# Fitting a minibinder to a hydrophobic patch on a ComFB protein

A patch of leucines, prolines and a tyrosine offers a binder few charges or hydrogen bonds to aim at. Recognition must come largely from laying nonpolar surfaces together so that water is excluded without crowding. This is the problem posed by our target, a late competence development ComFB family protein from Cyanobacteriota.

Target sequence: MDLYLNALESLVAQEVERQLQNLPPALVAYINSAQAIAYALNRLPPLYATSEEGWNKQQQKAKTQLAQQIESAVKSGLNAVLQNPLKPSTPLQLPPQTAEKYDRQILVNCPQYASVQLWP

Starting binder, 69 residues: SSSAADEKEYKEAIEILKEILKEIEKGKIAKSSAKAKKALERALKIVENSNSPEDIRYVIARIIALLLA

The two are predicted to dock like this:
Amino acid sequence: MDLYLNALESLVAQEVERQLQNLPPALVAYINSAQAIAYALNRLPPLYATSEEGWNKQQQKAKTQLAQQIESAVKSGLNAVLQNPLKPSTPLQLPPQTAEKYDRQILVNCPQYASVQLWP
Amino acid sequence: SSSAADEKEYKEAIEILKEILKEIEKGKIAKSSAKAKKALERALKIVENSNSPEDIRYVIARIIALLLA
Repeated sequence: MDLYLNALESLVAQEVERQLQNLPPALVAYINSAQAIAYALNRLPPLYATSEEGWNKQQQKAKTQLAQQIESAVKSGLNAVLQNPLKPSTPLQLPPQTAEKYDRQILVNCPQYASVQLWP
Repeated sequence: SSSAADEKEYKEAIEILKEILKEIEKGKIAKSSAKAKKALERALKIVENSNSPEDIRYVIARIIALLLA
């Protein structure tokens, strides 16, 4: 199965790190960064890509055309997380099929790779 | 959660706030200000007088929000 990724995920994560860069590290641990990232991504246009070329184009588009929107969405996400300092919740876990997907990409480079039906 | 786990979180929060106050007083935090120092001193008093881990999380979140402003 081919990968499909939202090109904004890395850019939003980088923007969260940038906005927190001057905060003492001990306080950063109190921020649920995944919640801030998810909040921001839900308020930004989806920029999915399935190829290296598409990924690069979508990232350039985001850097040149969406920089202010990304900054604002991240700021709003951090503010929202801080206004509701909720009790810990159960983090998402990768399902087994997702973990095998990443392992299959590693297996493509393995000399012992046997042809396996990847479709269930 | 147990009351022992809550008490550990409370003590850790107090120590973290004290360390940050020392760093602000030494000028080691680039965005620190007299306003941030005063807010942190008030937050430490609230945390030291509180029996509620939720008050602690709220106070820490407000300090973070002030430092990000």

The site spans helical target residues, including L20, A26, L27, Y30 and L82, and loop residues, including L23, P24, I31 and P85. The binder meets it with helices 1 and 3. Every structure and outcome here is a computer prediction, not a laboratory measurement. Changes are always to the binder, and each variant is built on the running best and compared with it.

## 1. I20V

Binder I20, in helix 1, rests against target P24 and L27. With valine there, predicted affinity increases, and the variant becomes the running best. V20 keeps both partners despite losing a carbon, which suggests that a compact branched side chain fits this spot more comfortably.

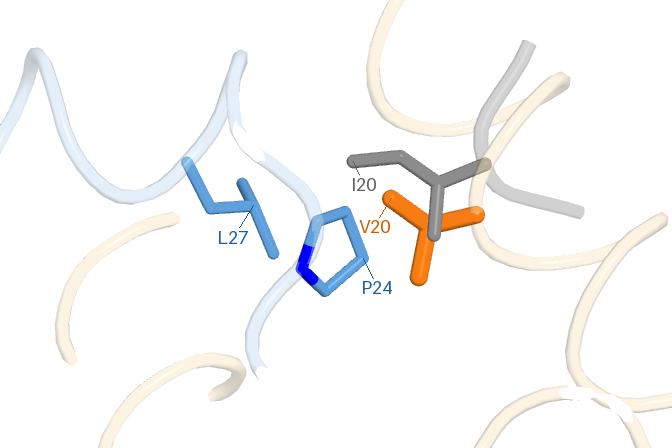
I20V beside target P24 and L27, with the old side chain gray, the new one orange and target residues blue. Each close-up shows one of several predicted models, with close polar atoms joined by dashes; the text goes by what most predictions agree on, which may be fewer bonds.

## 2. A65L

Binder A65, in helix 3, only grazes target L82. With A65L, the modelled hold on the target is essentially unchanged, so alanine stays. Leucine reaches target N79 and L82, but added contact evidently need not bring a benefit.

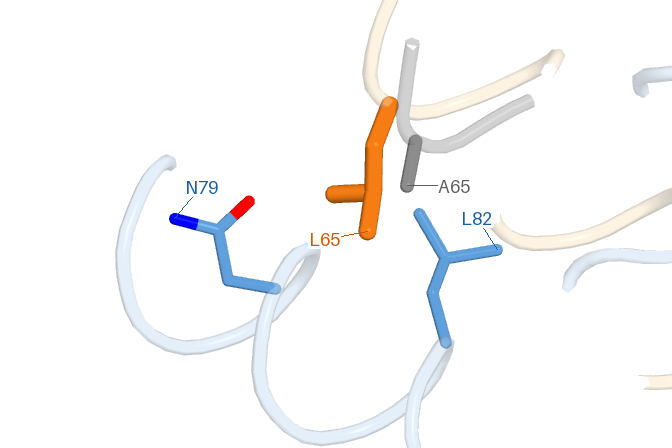
A65L with target N79 and L82.

## 3. I60L+I64V

In helix 3, binder I60 lies against target Y30, while I64 nestles among target L23, L27, I31 and L82. Together the changes seem to hurt predicted binding badly, and both are discarded. No reliable bound arrangement emerges. Shortening position 64 could leave a cavity and reshaping position 60 could spoil its fit, but this variant cannot separate the effects.

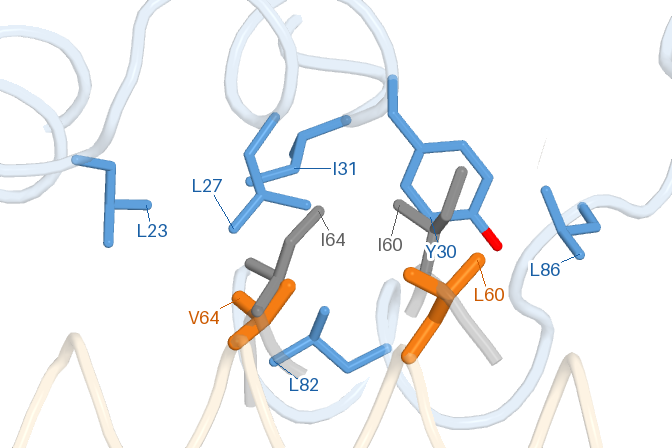
I60L+I64V with target L23, L27, Y30, I31, L82 and L86.

## 4. I60K

Here binder I60, the partner of target Y30, alone becomes lysine. Versus the running best, I60K is predicted to bind far worse, and it is dropped. Its position on the target is uncertain, but burying a charge near nonpolar residues would plausibly cost more than it returns.

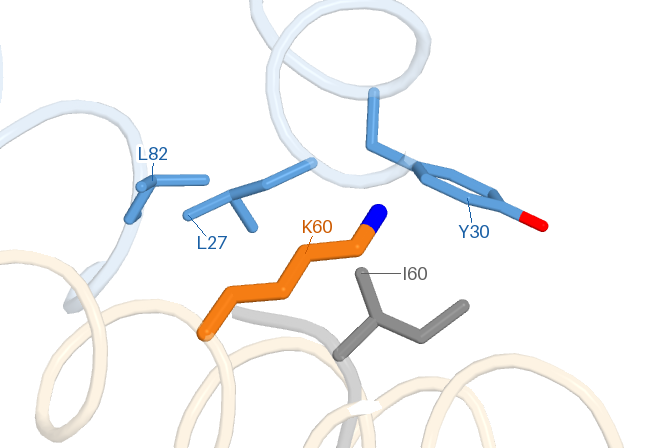
I60K with target L27, Y30 and L82.

## 5. L67A

Binder L67, near the end of helix 3, touches target L23. Were the binder to take on L67A, the expected result would be a loss of binding, so leucine remains. The complex cannot be placed with confidence. Alanine's methyl group is probably too short to cover the target leucine.

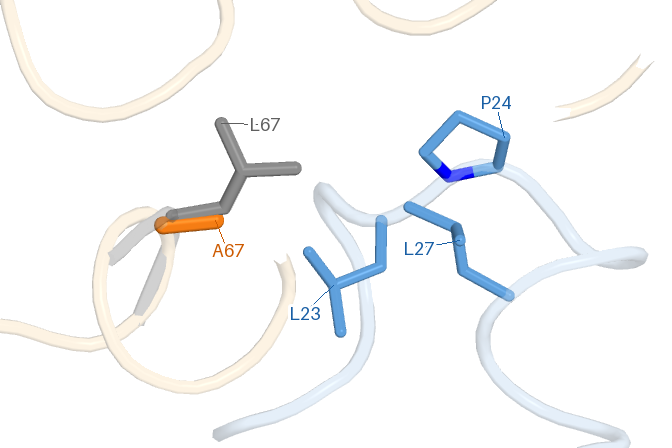
L67A with target L23, P24 and L27.

## 6. V20M

Binder V20 sits against target P24 and L27. Replacing it with methionine decreases computed affinity, and valine is kept. There is no trustworthy pose to inspect, but the order of valine, isoleucine and methionine at this position suggests limited room, with the smallest faring best.

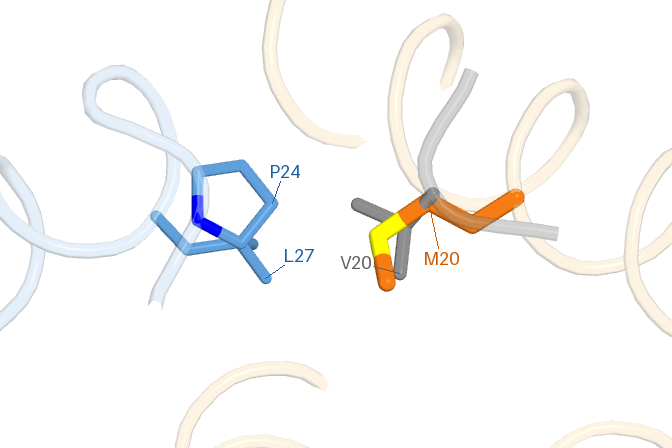
V20M with target P24 and L27.

## 7. A5Q

Binder A5, early in helix 1, has no lasting contact with the target. With A5Q, the predicted hold stays about the same, and the change is not adopted. Glutamine finds no partner either, as expected of a position away from the interface.

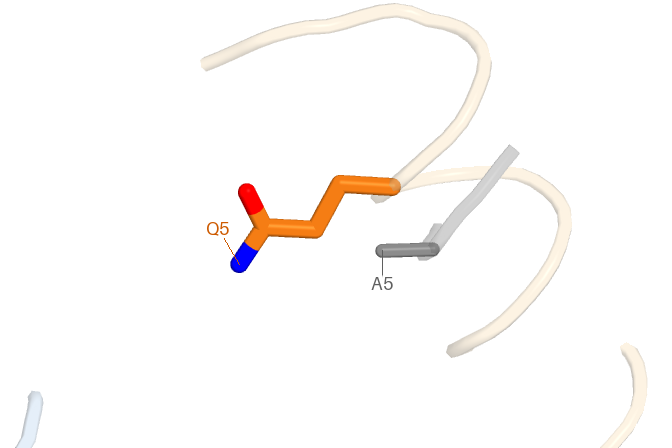
A5Q, with no target residue near enough to draw.

## 8. E23S

Binder E23, in helix 1, leans on target P24. The E23S change seems to do nothing to predicted binding, so glutamate stays. Serine gives up the contact without an evident penalty, suggesting that glutamate gains little from lying against proline's nonpolar ring.

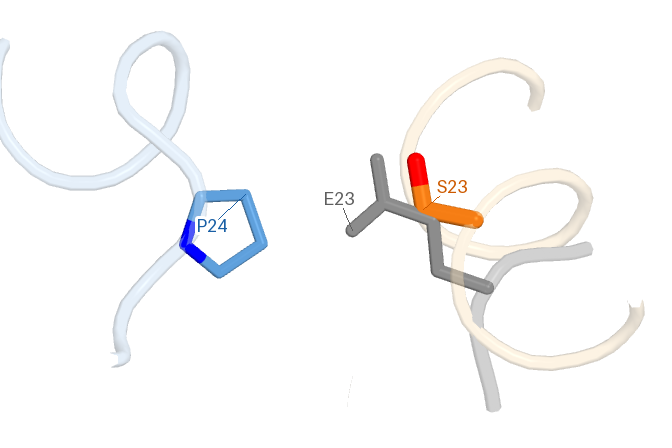
E23S with target P24.

## 9. I64L

Binder I64, surrounded by target L23, L27, I31 and L82, becomes its isomer leucine. Versus the running best, I64L binds worse in the prediction and is set aside.

Leucine keeps the same partners, but the neighbours shift: binder I60 gains target L27 and binder L67 gains target P24, while binder L68 loses target L20. Moving the branch point outward may change how the whole helix seats.

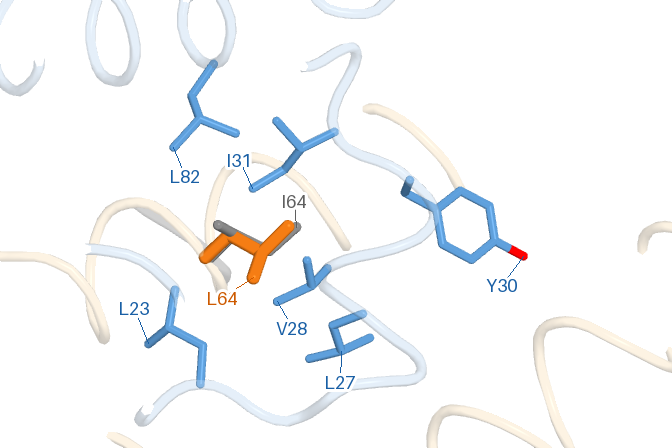
I64L with target L23, L27, V28, Y30, I31 and L82.

## 10. I60R

Binder I60, against target Y30, now becomes arginine. The computed result is a large loss of binding, and isoleucine is retained. No dependable pose results. Arginine can stack on aromatic rings, but its similarity to the lysine outcome suggests that positive charge is poorly tolerated here.

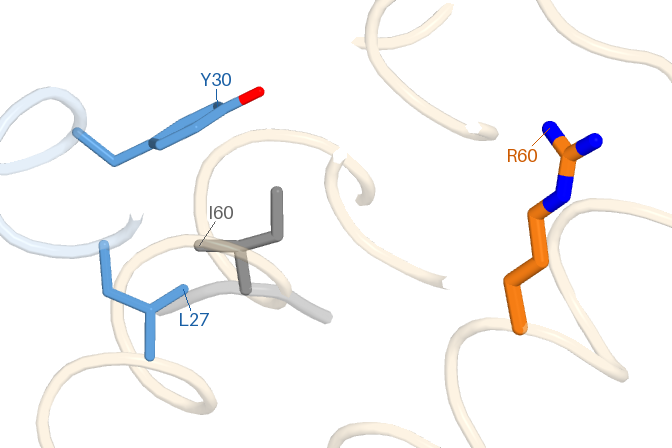
I60R, laid onto the earlier design's pose, with target L27 and Y30.

## 11. Y10K+I60M

Binder Y10, in helix 1, makes no steady target contact, while I60 adjoins target Y30. With both replaced, predicted affinity increases, and the pair enters the running best.

K10 stays clear of the target, and M60 keeps target Y30. Contact with target L23 passes from binder I64 to binder L68. Flexible, uncharged methionine may mould to the tyrosine ring, while lysine may suit the binder's surface. Neither change is tested alone, so the credit cannot be assigned.

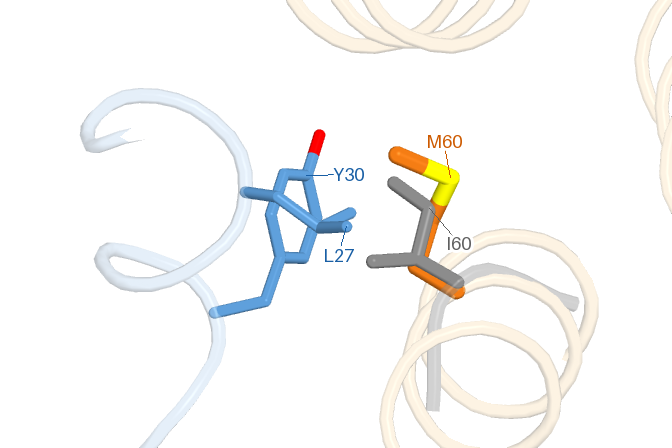
I60M with target L27 and Y30.

## 12. A30P

Binder A30 lies in a loop and has no consistent target partner. With A30P, the modelled hold barely differs, and alanine remains. Proline does touch target N22, but this peripheral contact with a polar residue apparently adds little.

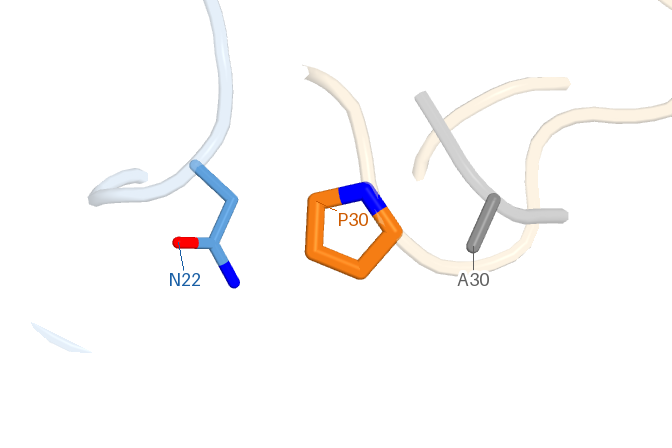
A30P with target N22.

## 13. M60F

Binder M60, lying on target Y30, becomes phenylalanine. The change seems to hurt predicted binding and is not kept. F60 touches target L27 as well as Y30, while binder I16 loses target L27. The rigid ring may displace useful packing by its neighbour, so being hydrophobic does not seem sufficient.

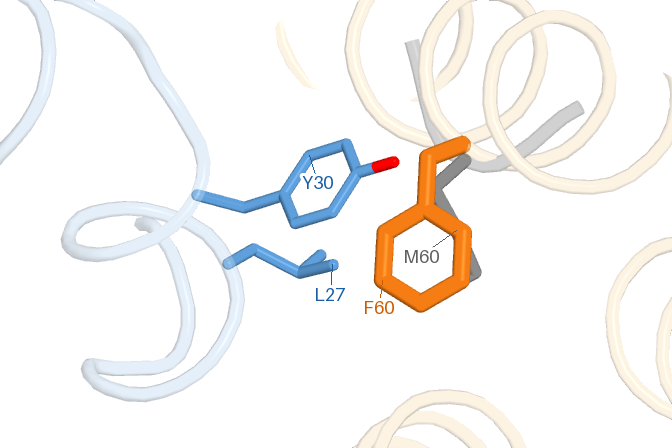
M60F with target L27 and Y30.

## 14. S32D

Binder S32 is a loop residue without steady target contact. Versus the running best, S32D is predicted to bind better, and it is carried forward. Aspartate makes no steady contact either, so the contacts do not explain the gain. Loop stabilization or longer-range electrostatics are only possibilities.

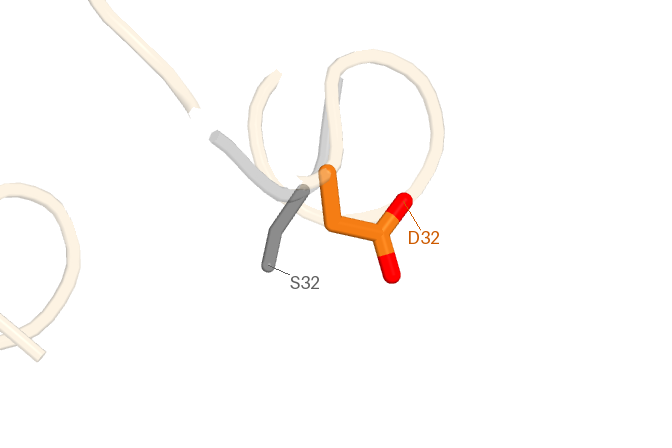
S32D, with no target residue within drawing range.

## 15. L67F+L68K

At the end of helix 3, binder L67 touches target L23, and L68 touches target L20 and L23. Together, phenylalanine and lysine bring a large loss of predicted binding, and both leucines stay.

F67 spreads over target L23, P24 and L27, while K68 retains only target L23. Helix 1 gains contacts with target A26, L27 and Y30, but binder R57 loses target Y30, and binder Y58 and A61 lose target P85. Bulk, charge or both may tilt helix 3 away from its seat.

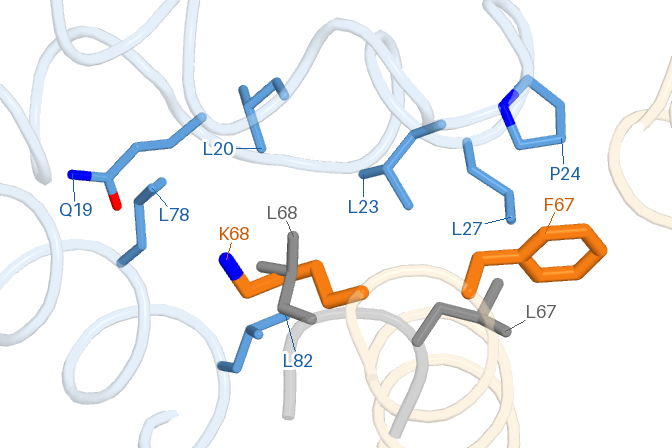
L67F+L68K with target Q19, L20, L23, P24, L27, L78 and L82.

## 16. A13V

Binder A13, in helix 1, just brushes target Y30. With valine there, computed affinity decreases, so alanine is retained.

Binder V13 and I16 now press on target Y30, binder V20 gains target L27, and binder A61 gains target L82. However, binder R57 loses target Y30. The added bulk may crowd the tyrosine, trading a favorable arrangement for more numerous but poorer contacts.

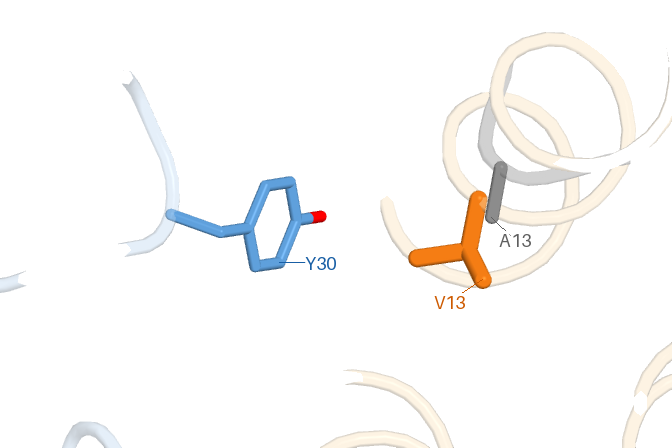
A13V with target Y30.

## 17. E23M

In the running best, binder E23 no longer touches the target steadily. With E23M, the predicted hold tightens, and the change is kept. Methionine settles against target P24. Since serine made little difference earlier, the gain probably comes from covering the proline with a long nonpolar side chain, rather than simply from removing a charge.

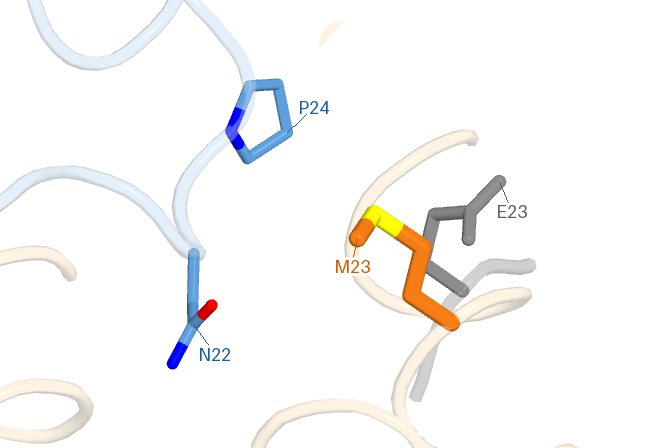
E23M with target N22 and P24.

## What this target wants from a binder

The best design overall carries Y10K+I20V+E23M+S32D+I60M. It is predicted to bind far better than the start, with a confidently modelled interface.

Final sequence: SSSAADEKEKKEAIEILKEVLKMIEKGKIAKDSAKAKKALERALKIVENSNSPEDIRYVMARIIALLLA

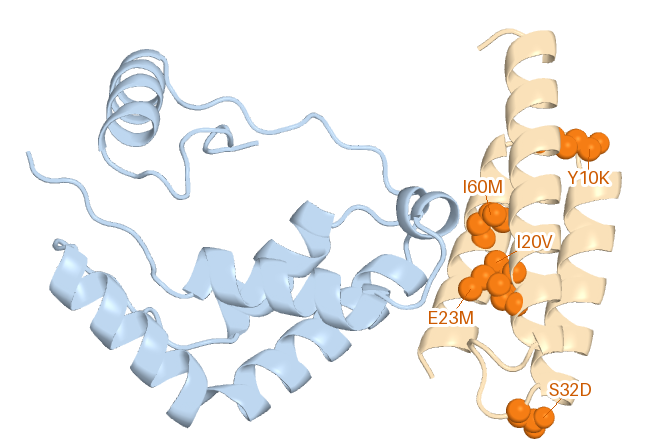
The whole final complex, with the target pale blue, the binder pale orange and side chains that differ from the start as orange spheres.

The predictions favor a closely fitted, nonpolar face on helix 3. Binder position 64 prefers isoleucine, packed against target L27, I31 and L82. Position 60 suits an uncharged, moderately sized side chain against target Y30, with methionine favored in the company of K10. Binder L67 and L68 cover target L23, with L68 also reaching target L20. Binder R57 on target Y30, Y58 and A61 on target P85, and A65 on target L82 complete this face.

On helix 1, binder I16 covers target A26 and L27, while E19, V20 and M23 gather around target P24. The predictions favor compact valine at binder position 20, long nonpolar methionine at 23 and small alanine at 13. They also favor aspartate at loop position 32, for reasons that remain unclear.

They disfavor positive charge or phenylalanine at binder position 60, leucine at 64, trimming 67 to alanine, and extra bulk at 13 or 20. The pairs I60L+I64V and L67F+L68K are also best avoided. Throughout, what the predictions reward appears to be the fit of each side chain more than the amount of contact it makes.